Q: The target is an immunity protein Imm33 domain-containing protein from Burkholderiales, with this sequence: MTSLTCVATEVITTRQKPVGYAYRTAPATPTDSGWRFLSGSESEKYMNQPTHYITCVLADFALEHPDVVPLLDHPAGSAFERADASEAFEAVPLE

The starting binder is a nanobody, numbered sequentially along its chain: QVQLQESGGGLVQAGGSLRLSCAASGTSFIILFMGWYRQAPGKEREFVATIDINGRTYYADSVKGRFTISRDNAKNTVYLQMNSLKPEDTAVYYCAVEAPRSRNPRELNDYWGQGTQVTVSS

Computed backbone of the complex, before any changes:
Amino acid sequence: MTSLTCVATEVITTRQKPVGYAYRTAPATPTDSGWRFLSGSESEKYMNQPTHYITCVLADFALEHPDVVPLLDHPAGSAFERADASEAFEAVPLE
Amino acid sequence: QVQLQESGGGLVQAGGSLRLSCAASGTSFIILFMGWYRQAPGKEREFVATIDINGRTYYADSVKGRFTISRDNAKNTVYLQMNSLKPEDTAVYYCAVEAPRSRNPRELNDYWGQGTQVTVSS
């Protein structure tokens, strides 16, 4: 069984910050789920560093960040955000 | 805002080689993935190859061993070296890139070129 991947920012994977913004894009590779996870507070300068983007196995990521599990069955074109970890995710448009 | 300029297509005999290039301009953001897709007449667009920001490469089974993708991050340019071409490689080849999306929903996160024709004669 091929494991699907996602991309998350380094602050989530390494510093254990909660996900605050998530979106699903068209797969970039055959194993890519299309999911992209951000804390939501990354600065533009932070986002412009190549080493700040980590490819993860989606299933492993979901174990470490169970709050995203309810989002994962939504199709490409979906996006979600929340103000902090105590809030539920709300769907937002990708326009 | 992001503009993709493809080049390098053309007509070649089976067994020959071509090198496609695609330069991305109009962005100050990094590009997470750069890739190539192709579409033959009457068929759906199919994945060919992708290279991520860290240089990891991914290929469709049909081109593995014959095609090599690479990128030049300083120029925001992706290349596809196509060797041992076969008539079934005939298609319009599209460059596609993905930039990271912020909370600003007005920016698209994926961009496509207009395509370049590759024709492989037997």
């Amino acid at each position: 069984m091929t494991s699907l991947t996602c991309v998350a920012t380094e602050v989530i994977t390494t510093r254990q910050k909660p996900v605050g913004y998530a979106y699903r894009t068209a797969p970039a590779t055959p194993t890519d789920s299309g999911w992209r996870f951000l804390s939501g507070s990354e600065s533009e300068k932070y986002m412009n560093q190549p080493t700040h983007y980590i490819t993860c196995v989606l299933a492993d990521f979901a174990l470490e960040h169970p709050d995203v599990v309810p989002l994962l069955d939504h199709p490409a074109g979906s996006a979600f955000e929340r103000a902090d970890a105590s809030e539920a995710f709300e769907a937002v448009p990708l326009e | 805002q992001v503009q993709l300029q493809e080049s390098g297509g053309g007509l070649v005999q089976a067994g020959g080689s071509l090198r496609l290039s695609c330069a991305a301009s109009g962005t100050s953001f990094i590009i997470l993935f750069m890739g190539w897709y192709r579409q033959a007449p009457g068929k759906e667009r199919e994945f060919v190859a992708t290279i991520d920001i860290n240089g990891r490469t991914y290929y469709a089974d049909s081109v593995k061993g014959r095609f090599t993708i690479s990128r030049d991050n300083a120029k925001n340019t992706v290349y596809l070296q196509m060797n041992s071409l076969k008539p079934e490689d005939t298609a319009v080849y599209y460059c596609a890139v993905e930039a990271p999306r912020s909370r600003n929903p007005r920016e698209l996160n994926d961009y496509w070129g207009q395509g370049t024709q590759v024709t492989v004669s037997s």

A: Every structure and change in binding described here is predicted, not measured.

Q: The first variant changes the binder's Ile30 to Ser in CDR1 and Arg106 to Asn in CDR3. Ile30 touches target Asn48 and Tyr53, while Arg106 has no lasting contact. Is this neutral for binding?

A: No, it is predicted to be detrimental, so the start remains the incumbent. Ser30 hydrogen-bonds to the target's Asn48 backbone, and Asn106 stays free. The new bond may not repay the lost nonpolar contact.

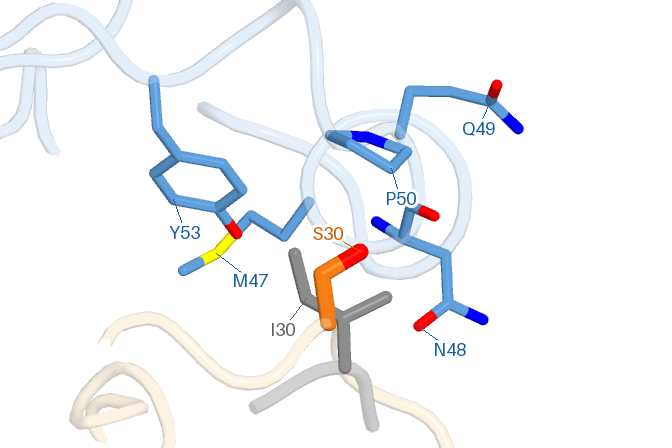
Ile30 to Ser near target Asn48, Pro50 and Tyr53, with the old side chain gray, the new one orange and target residues blue. These views use one predicted model apiece and draw its polar contacts as dashes; the discussion ignores those that don't recur across predictions.

Q: Explain what Arg56 to Trp in CDR2 and Arg103 to Glu in CDR3 do. Arg56 hydrogen-bonds to target Thr55; Arg103 bonds to the backbone of target Gly20 and Arg82 and touches Tyr21.

A: They greatly impair predicted binding. Neither new residue holds the target, and the binder shifts. Glutamate cannot donate hydrogen bonds to backbone carbonyls as arginine can, which may contribute.

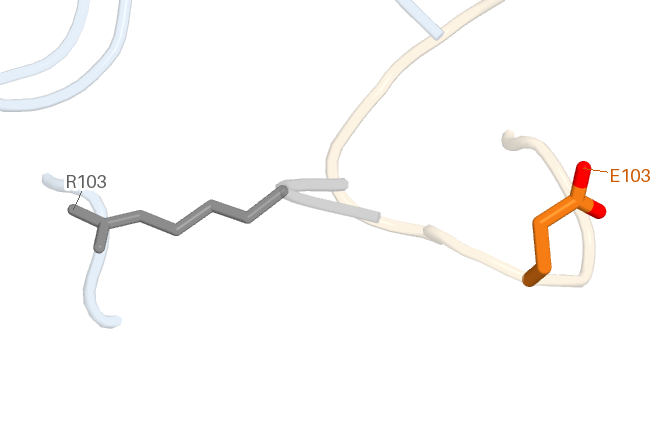
Arg103 to Glu, with the old binder laid onto the new pose and no target residue close enough to draw.

Q: Are Pro100 to Asn and Arg101 to Ile, both in CDR3, bad news? Pro100 rests against target Met47 and Tyr53. Arg101 hydrogen-bonds to target Tyr21 and Tyr23 and touches Leu94.

A: Yes, bad news in the model. Asn100 bonds to target Tyr53, but Ile101 finds no partner and the pose moves. Isoleucine probably lacks the reach and polar tip this site uses.

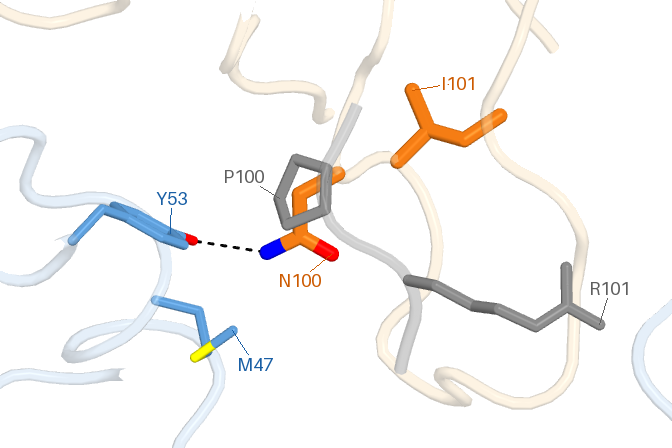
Pro100 to Asn and Arg101 to Ile near target Met47 and Tyr53, with the old binder laid onto the new pose.

Q: CDR2's Thr50 touches target Ala28 and Thr29 and hydrogen-bonds to the Ala28 backbone. After Thr50 to Leu, with Arg101 to Asn at the site by target Tyr23, how well does the nanobody bind?

A: Much less well, by prediction. It cannot be placed reliably, so there are no contacts to interpret. Removing hydrogen-bonding anchors from separate loops is a plausible cause.

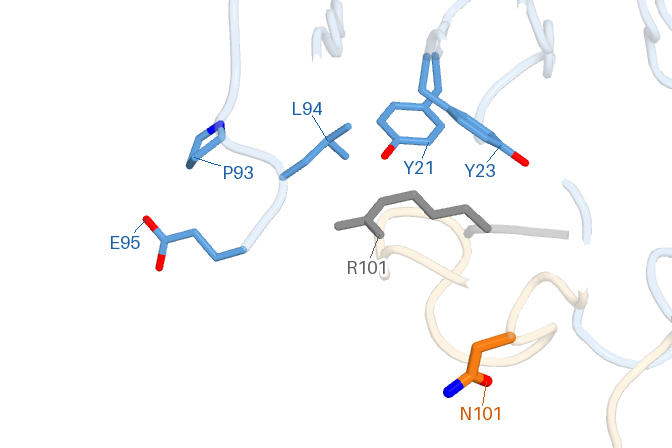
Arg101 to Asn near target Tyr21, Tyr23 and Leu94, with the variant laid onto the earlier design's pose.

Q: What do Thr50 to Phe and Arg103 to Trp, replacing the same partners of the target's backbone, do to the strength of the complex?

A: They are predicted to weaken it greatly. Phe50 still touches target Ala28 and Thr29 but has no hydroxyl to bond with, and Trp103 makes no stable contact. Aromatic bulk apparently cannot make up the loss.

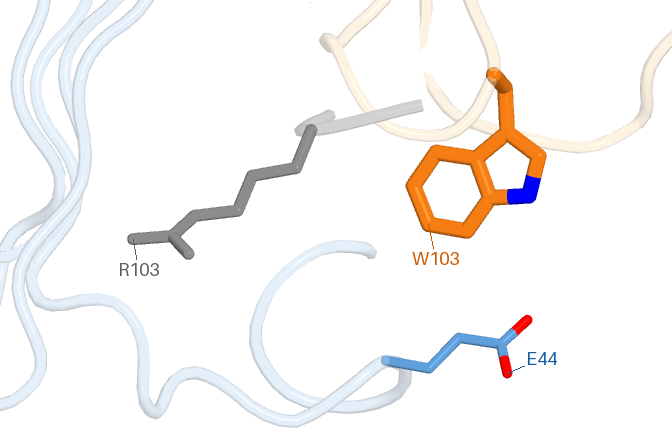
Arg103 to Trp near target Glu44, with the old binder laid onto the new pose.

Q: In CDR3, Pro105 only grazes target Glu95, and Leu108 has no regular partner. Are Pro105 to Ile and Leu108 to His neutral?

A: No, they are predicted to be highly beneficial, and this variant becomes the incumbent. Ile105 lies against target Glu44 and Met47, while His108 hydrogen-bonds to target Glu95. Nearly idle positions gain partners, and losing proline may let the loop settle differently. Neither substitution can be credited alone.

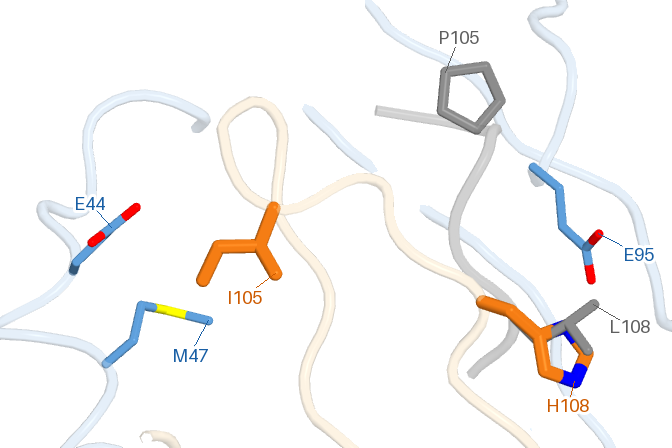
Pro105 to Ile and Leu108 to His near target Glu44, Met47 and Glu95, with the old binder laid onto the new pose.

Q: Explain the effect of Thr50 to Ile and CDR3's Ser102 to Phe. Thr50 still bonds to target Ala28, and Ser102 touches target Met47.

A: They sharply impair modelled binding. Ile50 touches target Thr29 but loses the bond. Phe102 spreads over target Ser43, Glu44 and Met47, while the binder's Ile105 loses its contacts there, suggesting that the ring displaces it.

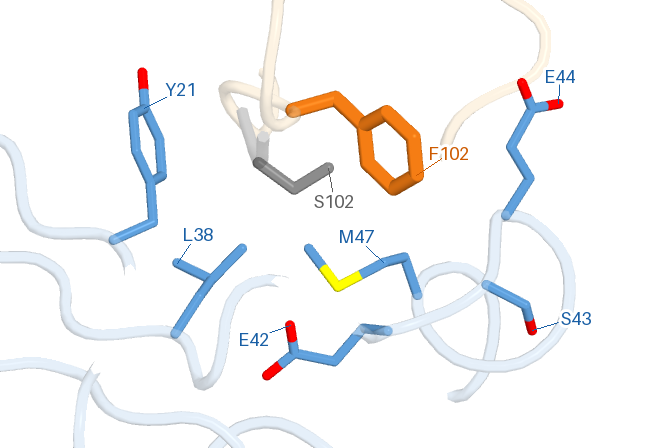
Ser102 to Phe near target Ser43, Glu44 and Met47.

Q: In CDR1, Leu32 touches target Tyr53, and Phe33 touches target Val7 and Ala28. Are Leu32 to Met and Phe33 to Trp bad news?

A: Yes, according to the prediction. Met32 keeps target Tyr53, but Trp33 retains only Ala28, and the binder's Arg101 loses its backbone bond to target Tyr23. The larger ring may fit this nonpolar patch poorly.

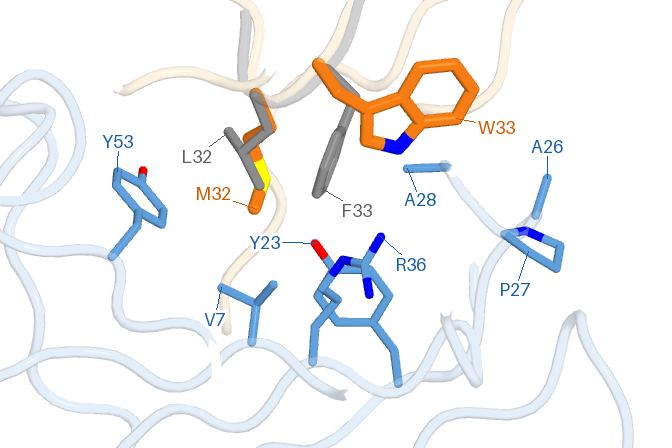
Leu32 to Met and Phe33 to Trp near target Val7, Ala28 and Tyr53.

Q: How well does it bind after Leu32 to Gly and Pro100 to Thr? Leu32 meets target Tyr53, while Pro100 now only brushes target Tyr23, Met47 and Tyr53.

A: Far less well, the model suggests, and no trustworthy arrangement emerges. Glycine removes a nonpolar side chain, and both substitutions could loosen their loops, but that is inference from chemistry alone.

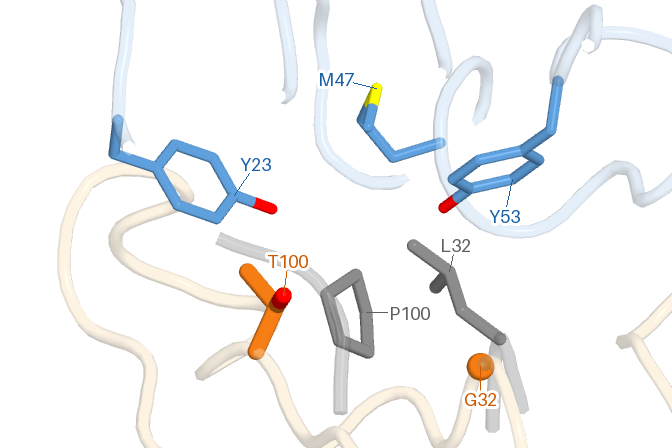
Leu32 to Gly and Pro100 to Thr near target Tyr23, Met47 and Tyr53.

Q: What do Tyr58 to Phe in CDR2 and Arg103 to Leu do to the complex? Tyr58 touches target Thr29. Arg103 keeps its backbone partners and now also touches target Gly40 and forms a salt bridge with Glu81.

A: Nothing notable is predicted, and the incumbent stays. Phe58 still meets target Thr29, so the hydroxyl seems dispensable. Leu103 nestles against target Tyr21, Gly40 and Glu81, perhaps compensating for arginine's polar bonds.

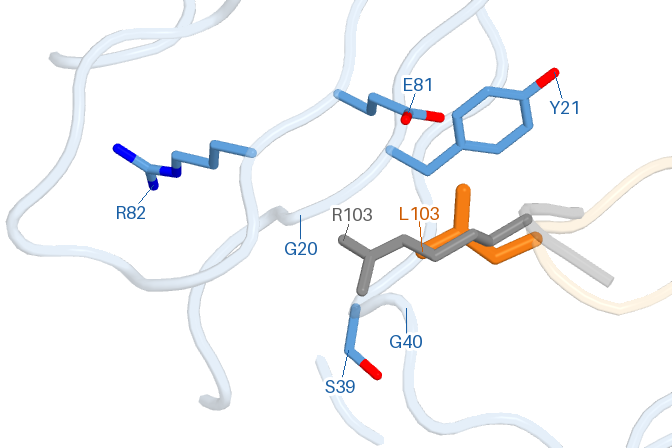
Arg103 to Leu near target Tyr21, Gly40 and Glu81.

Q: Is Arg103 to Leu neutral when paired with Glu98 to Gly? This CDR3 glutamate forms a salt bridge with target Arg36, though it also lies near the like-charged Asp32.

A: No, the pair is predicted to be severely detrimental. Leu103 makes the same contacts as in the previous variant, while Gly98 makes none. That points to position 98, probably through the lost salt bridge or added flexibility.

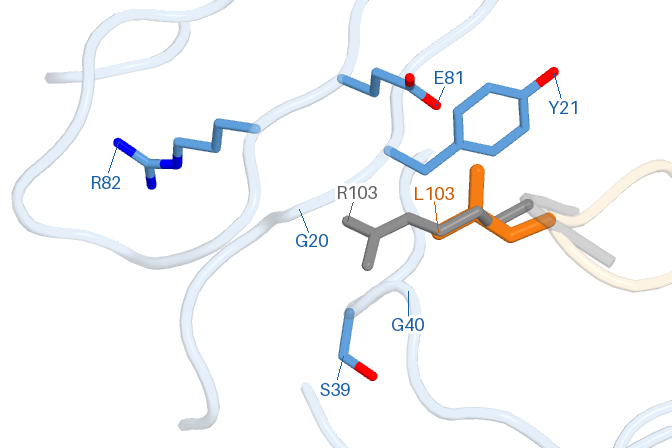
Arg103 to Leu near target Gly20, Tyr21, Gly40 and Glu81.

Q: Explain what Ile30 to Met and Asp110 to Asn do. Ile30 touches target Asn48 and Pro50, and its backbone bonds to Asn48. Asp110, in CDR3, skims target Thr25 and Ala26.

A: They enhance predicted binding, and both join Ile105 and His108 in the new incumbent. Met30 preserves isoleucine's contacts, and Asn110 hydrogen-bonds to target Thr25. That bond, or shedding negative charge against an acidic target, could explain the gain, though methionine may contribute.

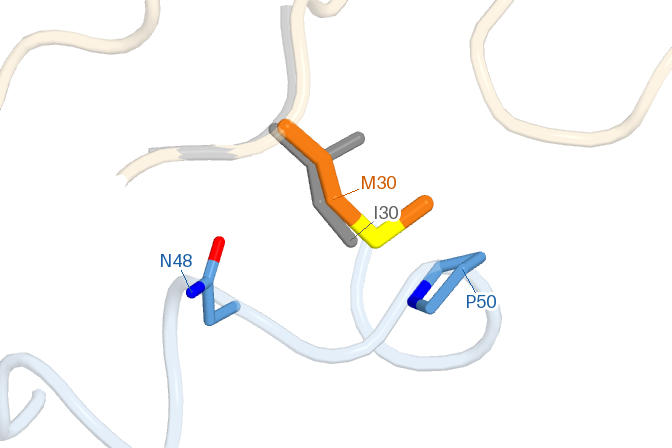
Ile30 to Met near target Asn48 and Pro50.

Q: Are Ser102 to Thr and Arg103 to Gly bad news? Ser102 touches target Met47, and Arg103 engages target Gly20, Gly40, Glu81 and Arg82.

A: Yes, the prediction is unfavorable. Both positions lose contact, the binder shifts, and its Arg101 lets go of target Tyr23 and Leu94. Glycine offers neither arginine's bonds nor leucine's surface, which may unseat the loop.

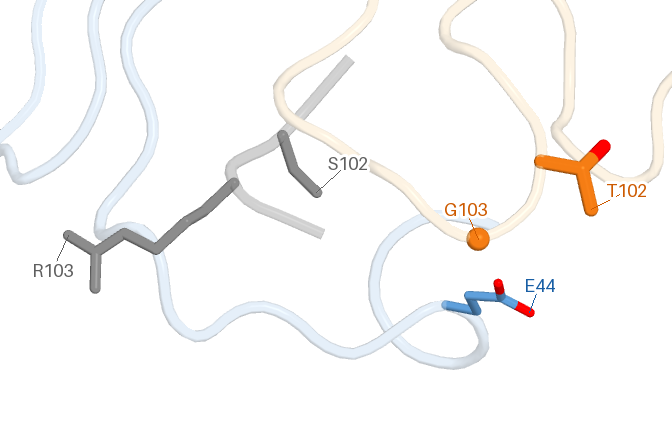
Ser102 to Thr and Arg103 to Gly near target Glu44, with the old binder laid onto the new pose.

Q: And how well does it bind after Ser102 to Val and Arg103 to Ser, at those same sites?

A: It is expected to bind much less well. Val102 touches target Met47 and Asn48, and Ser103 meets target Glu44, away from arginine's site. The binder's Ser28 and Met30 lose their bonds to Asn48, so the disturbance seems to reach CDR1.

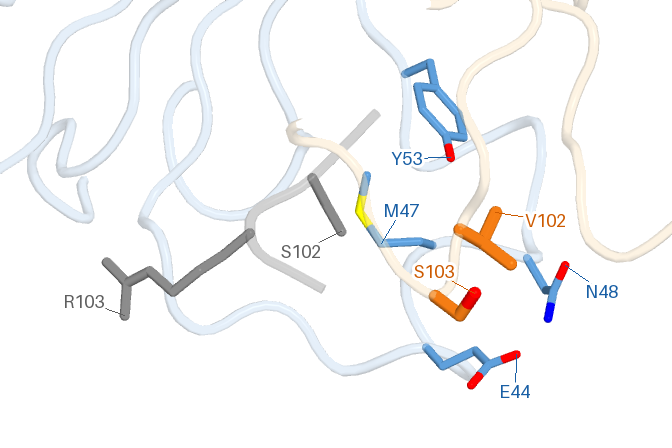
Ser102 to Val and Arg103 to Ser near target Glu44, Met47 and Asn48, with the old binder laid onto the new pose.

Q: What does Arg103 to Ser do to the complex alongside Arg56 to Thr? Arg56 now only grazes target Thr55.

A: The pair weakens the modelled complex. Neither new side chain holds the target. Position 103 has more contacts to lose, making it the likelier cause, although both substitutions remove positive charge.

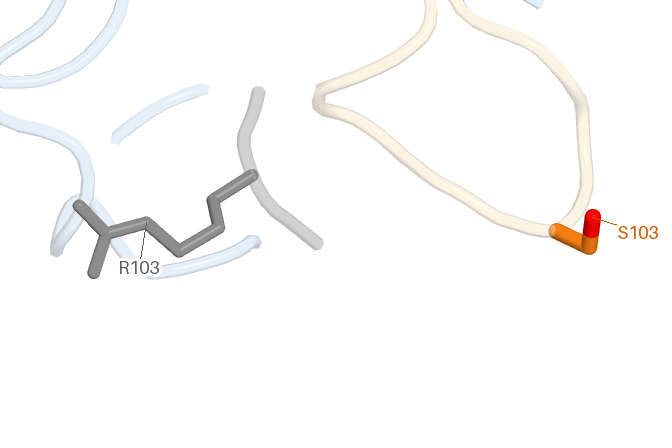
Arg103 to Ser, with the old binder laid onto the new pose and no target residue close enough to draw.

Q: Are Arg101 to Ser and Ser102 to Val neutral? Arg101 touches and hydrogen-bonds to target Tyr23 and Leu94, while Ser102 meets target Met47.

A: No, they are computed to be detrimental. Ser101 loses contact, Val102 touches target Glu44, Met47 and Asn48, and the pose shifts. CDR1's bonds to Asn48 vanish in both Val102 variants, hinting that valine intrudes there.

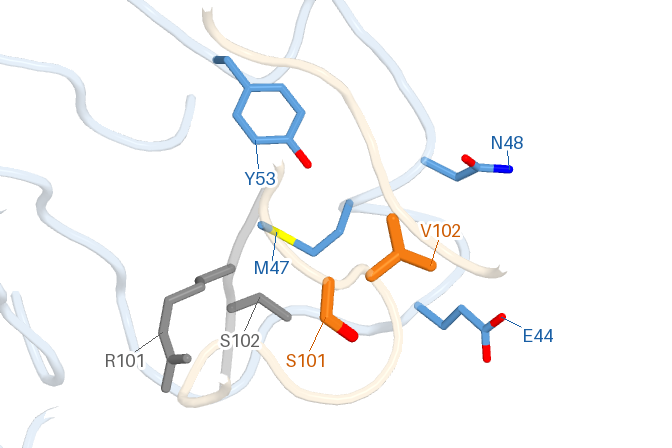
Arg101 to Ser and Ser102 to Val near target Glu44, Met47 and Asn48, with the old binder laid onto the new pose.

Q: Explain the effect of Ile53 to Thr and Tyr58 to Asn in CDR2. Ile53 lies against target Pro50 and Tyr53, and Tyr58 against target Thr29.

A: They impair predicted binding. Thr53 bonds to the target's Pro50 backbone but leaves Tyr53, and Asn58 still touches Thr29. The binder's Thr50 and Asn54 lose their bonds to target Ala28 and Pro50. Smaller polar residues probably support this loop less well.

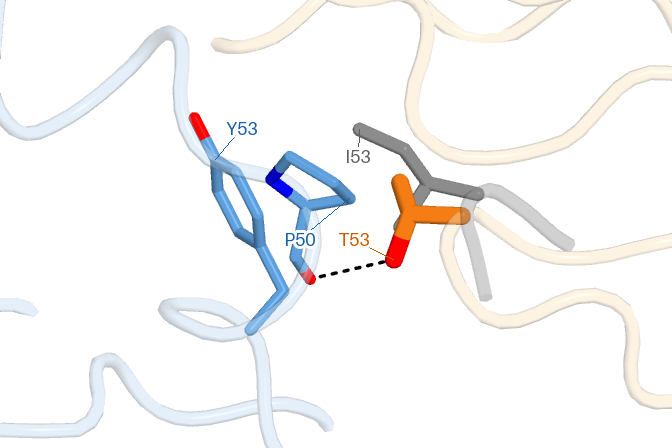
Ile53 to Thr near target Pro50 and Tyr53.

Q: Is it bad news to combine Arg56 to Thr, at the fringe by target Thr55, with Arg101 to Ser, by target Tyr23 and Leu94?

A: Yes, predicted binding falls. Neither replacement keeps a contact, and the binder's Ser102 leaves target Met47. Serine is probably too short to stand in for Arg101, though its effect is not isolated.

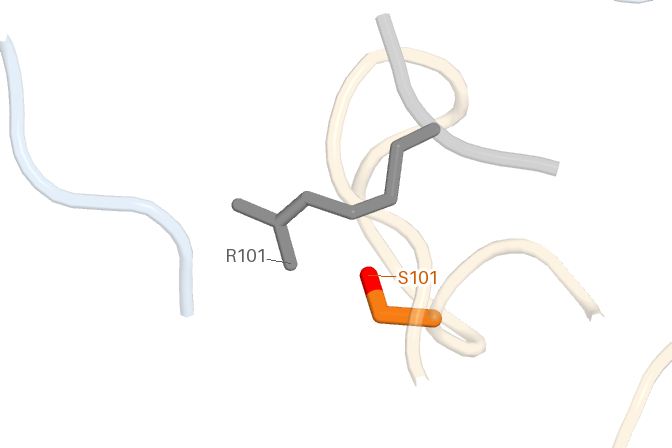
Arg101 to Ser, with the old binder laid onto the new pose and no target residue close enough to draw.

Q: Which design is best overall?

A: The incumbent carrying Ile30 to Met, Pro105 to Ile, Leu108 to His and Asp110 to Asn. It is predicted to bind far better than the start, with a confidently modelled interface. Its sequence is: QVQLQESGGGLVQAGGSLRLSCAASGTSFMILFMGWYRQAPGKEREFVATIDINGRTYYADSVKGRFTISRDNAKNTVYLQMNSLKPEDTAVYYCAVEAPRSRNIREHNNYWGQGTQVTVSS

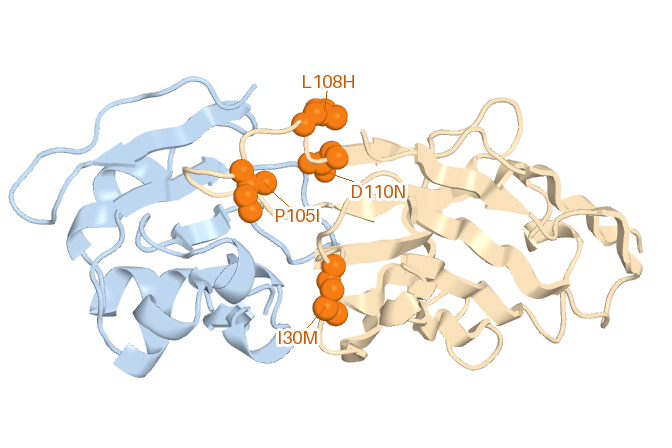
The whole final complex, with the target pale blue, the binder pale orange and side chains that differ from the start as orange spheres.

Q: What does this target want from a binder?

A: In CDR3, the predictions favor Glu98 facing target Arg36, and long Arg101 reaching target Tyr23 and Leu94. Position 103 suits arginine, bonding to the target's backbone and Glu81, or apparently leucine, filling that site. Small Ser102 and nonpolar Ile105 share target Met47, and neutral Asn110 bonds to target Thr25. His108 arrives with a large gain, but its contact with target Glu95 does not persist.

Elsewhere, they favor Thr50's hydroxyl at the target's Ala28 backbone, nonpolar binder residues 30, 32 and 53 around target Pro50 and Tyr53, Phe33 against target Val7 and Ala28, and an aromatic ring at 58 by target Thr29.

They disfavor nonpolar replacements for Thr50, extra bulk at 33 or 102, glycine at 32 or 98, shorter residues at 101, and tiny, acidic or bulky aromatic ones at 103. Because the substitutions come in pairs, each single-position preference remains an inference.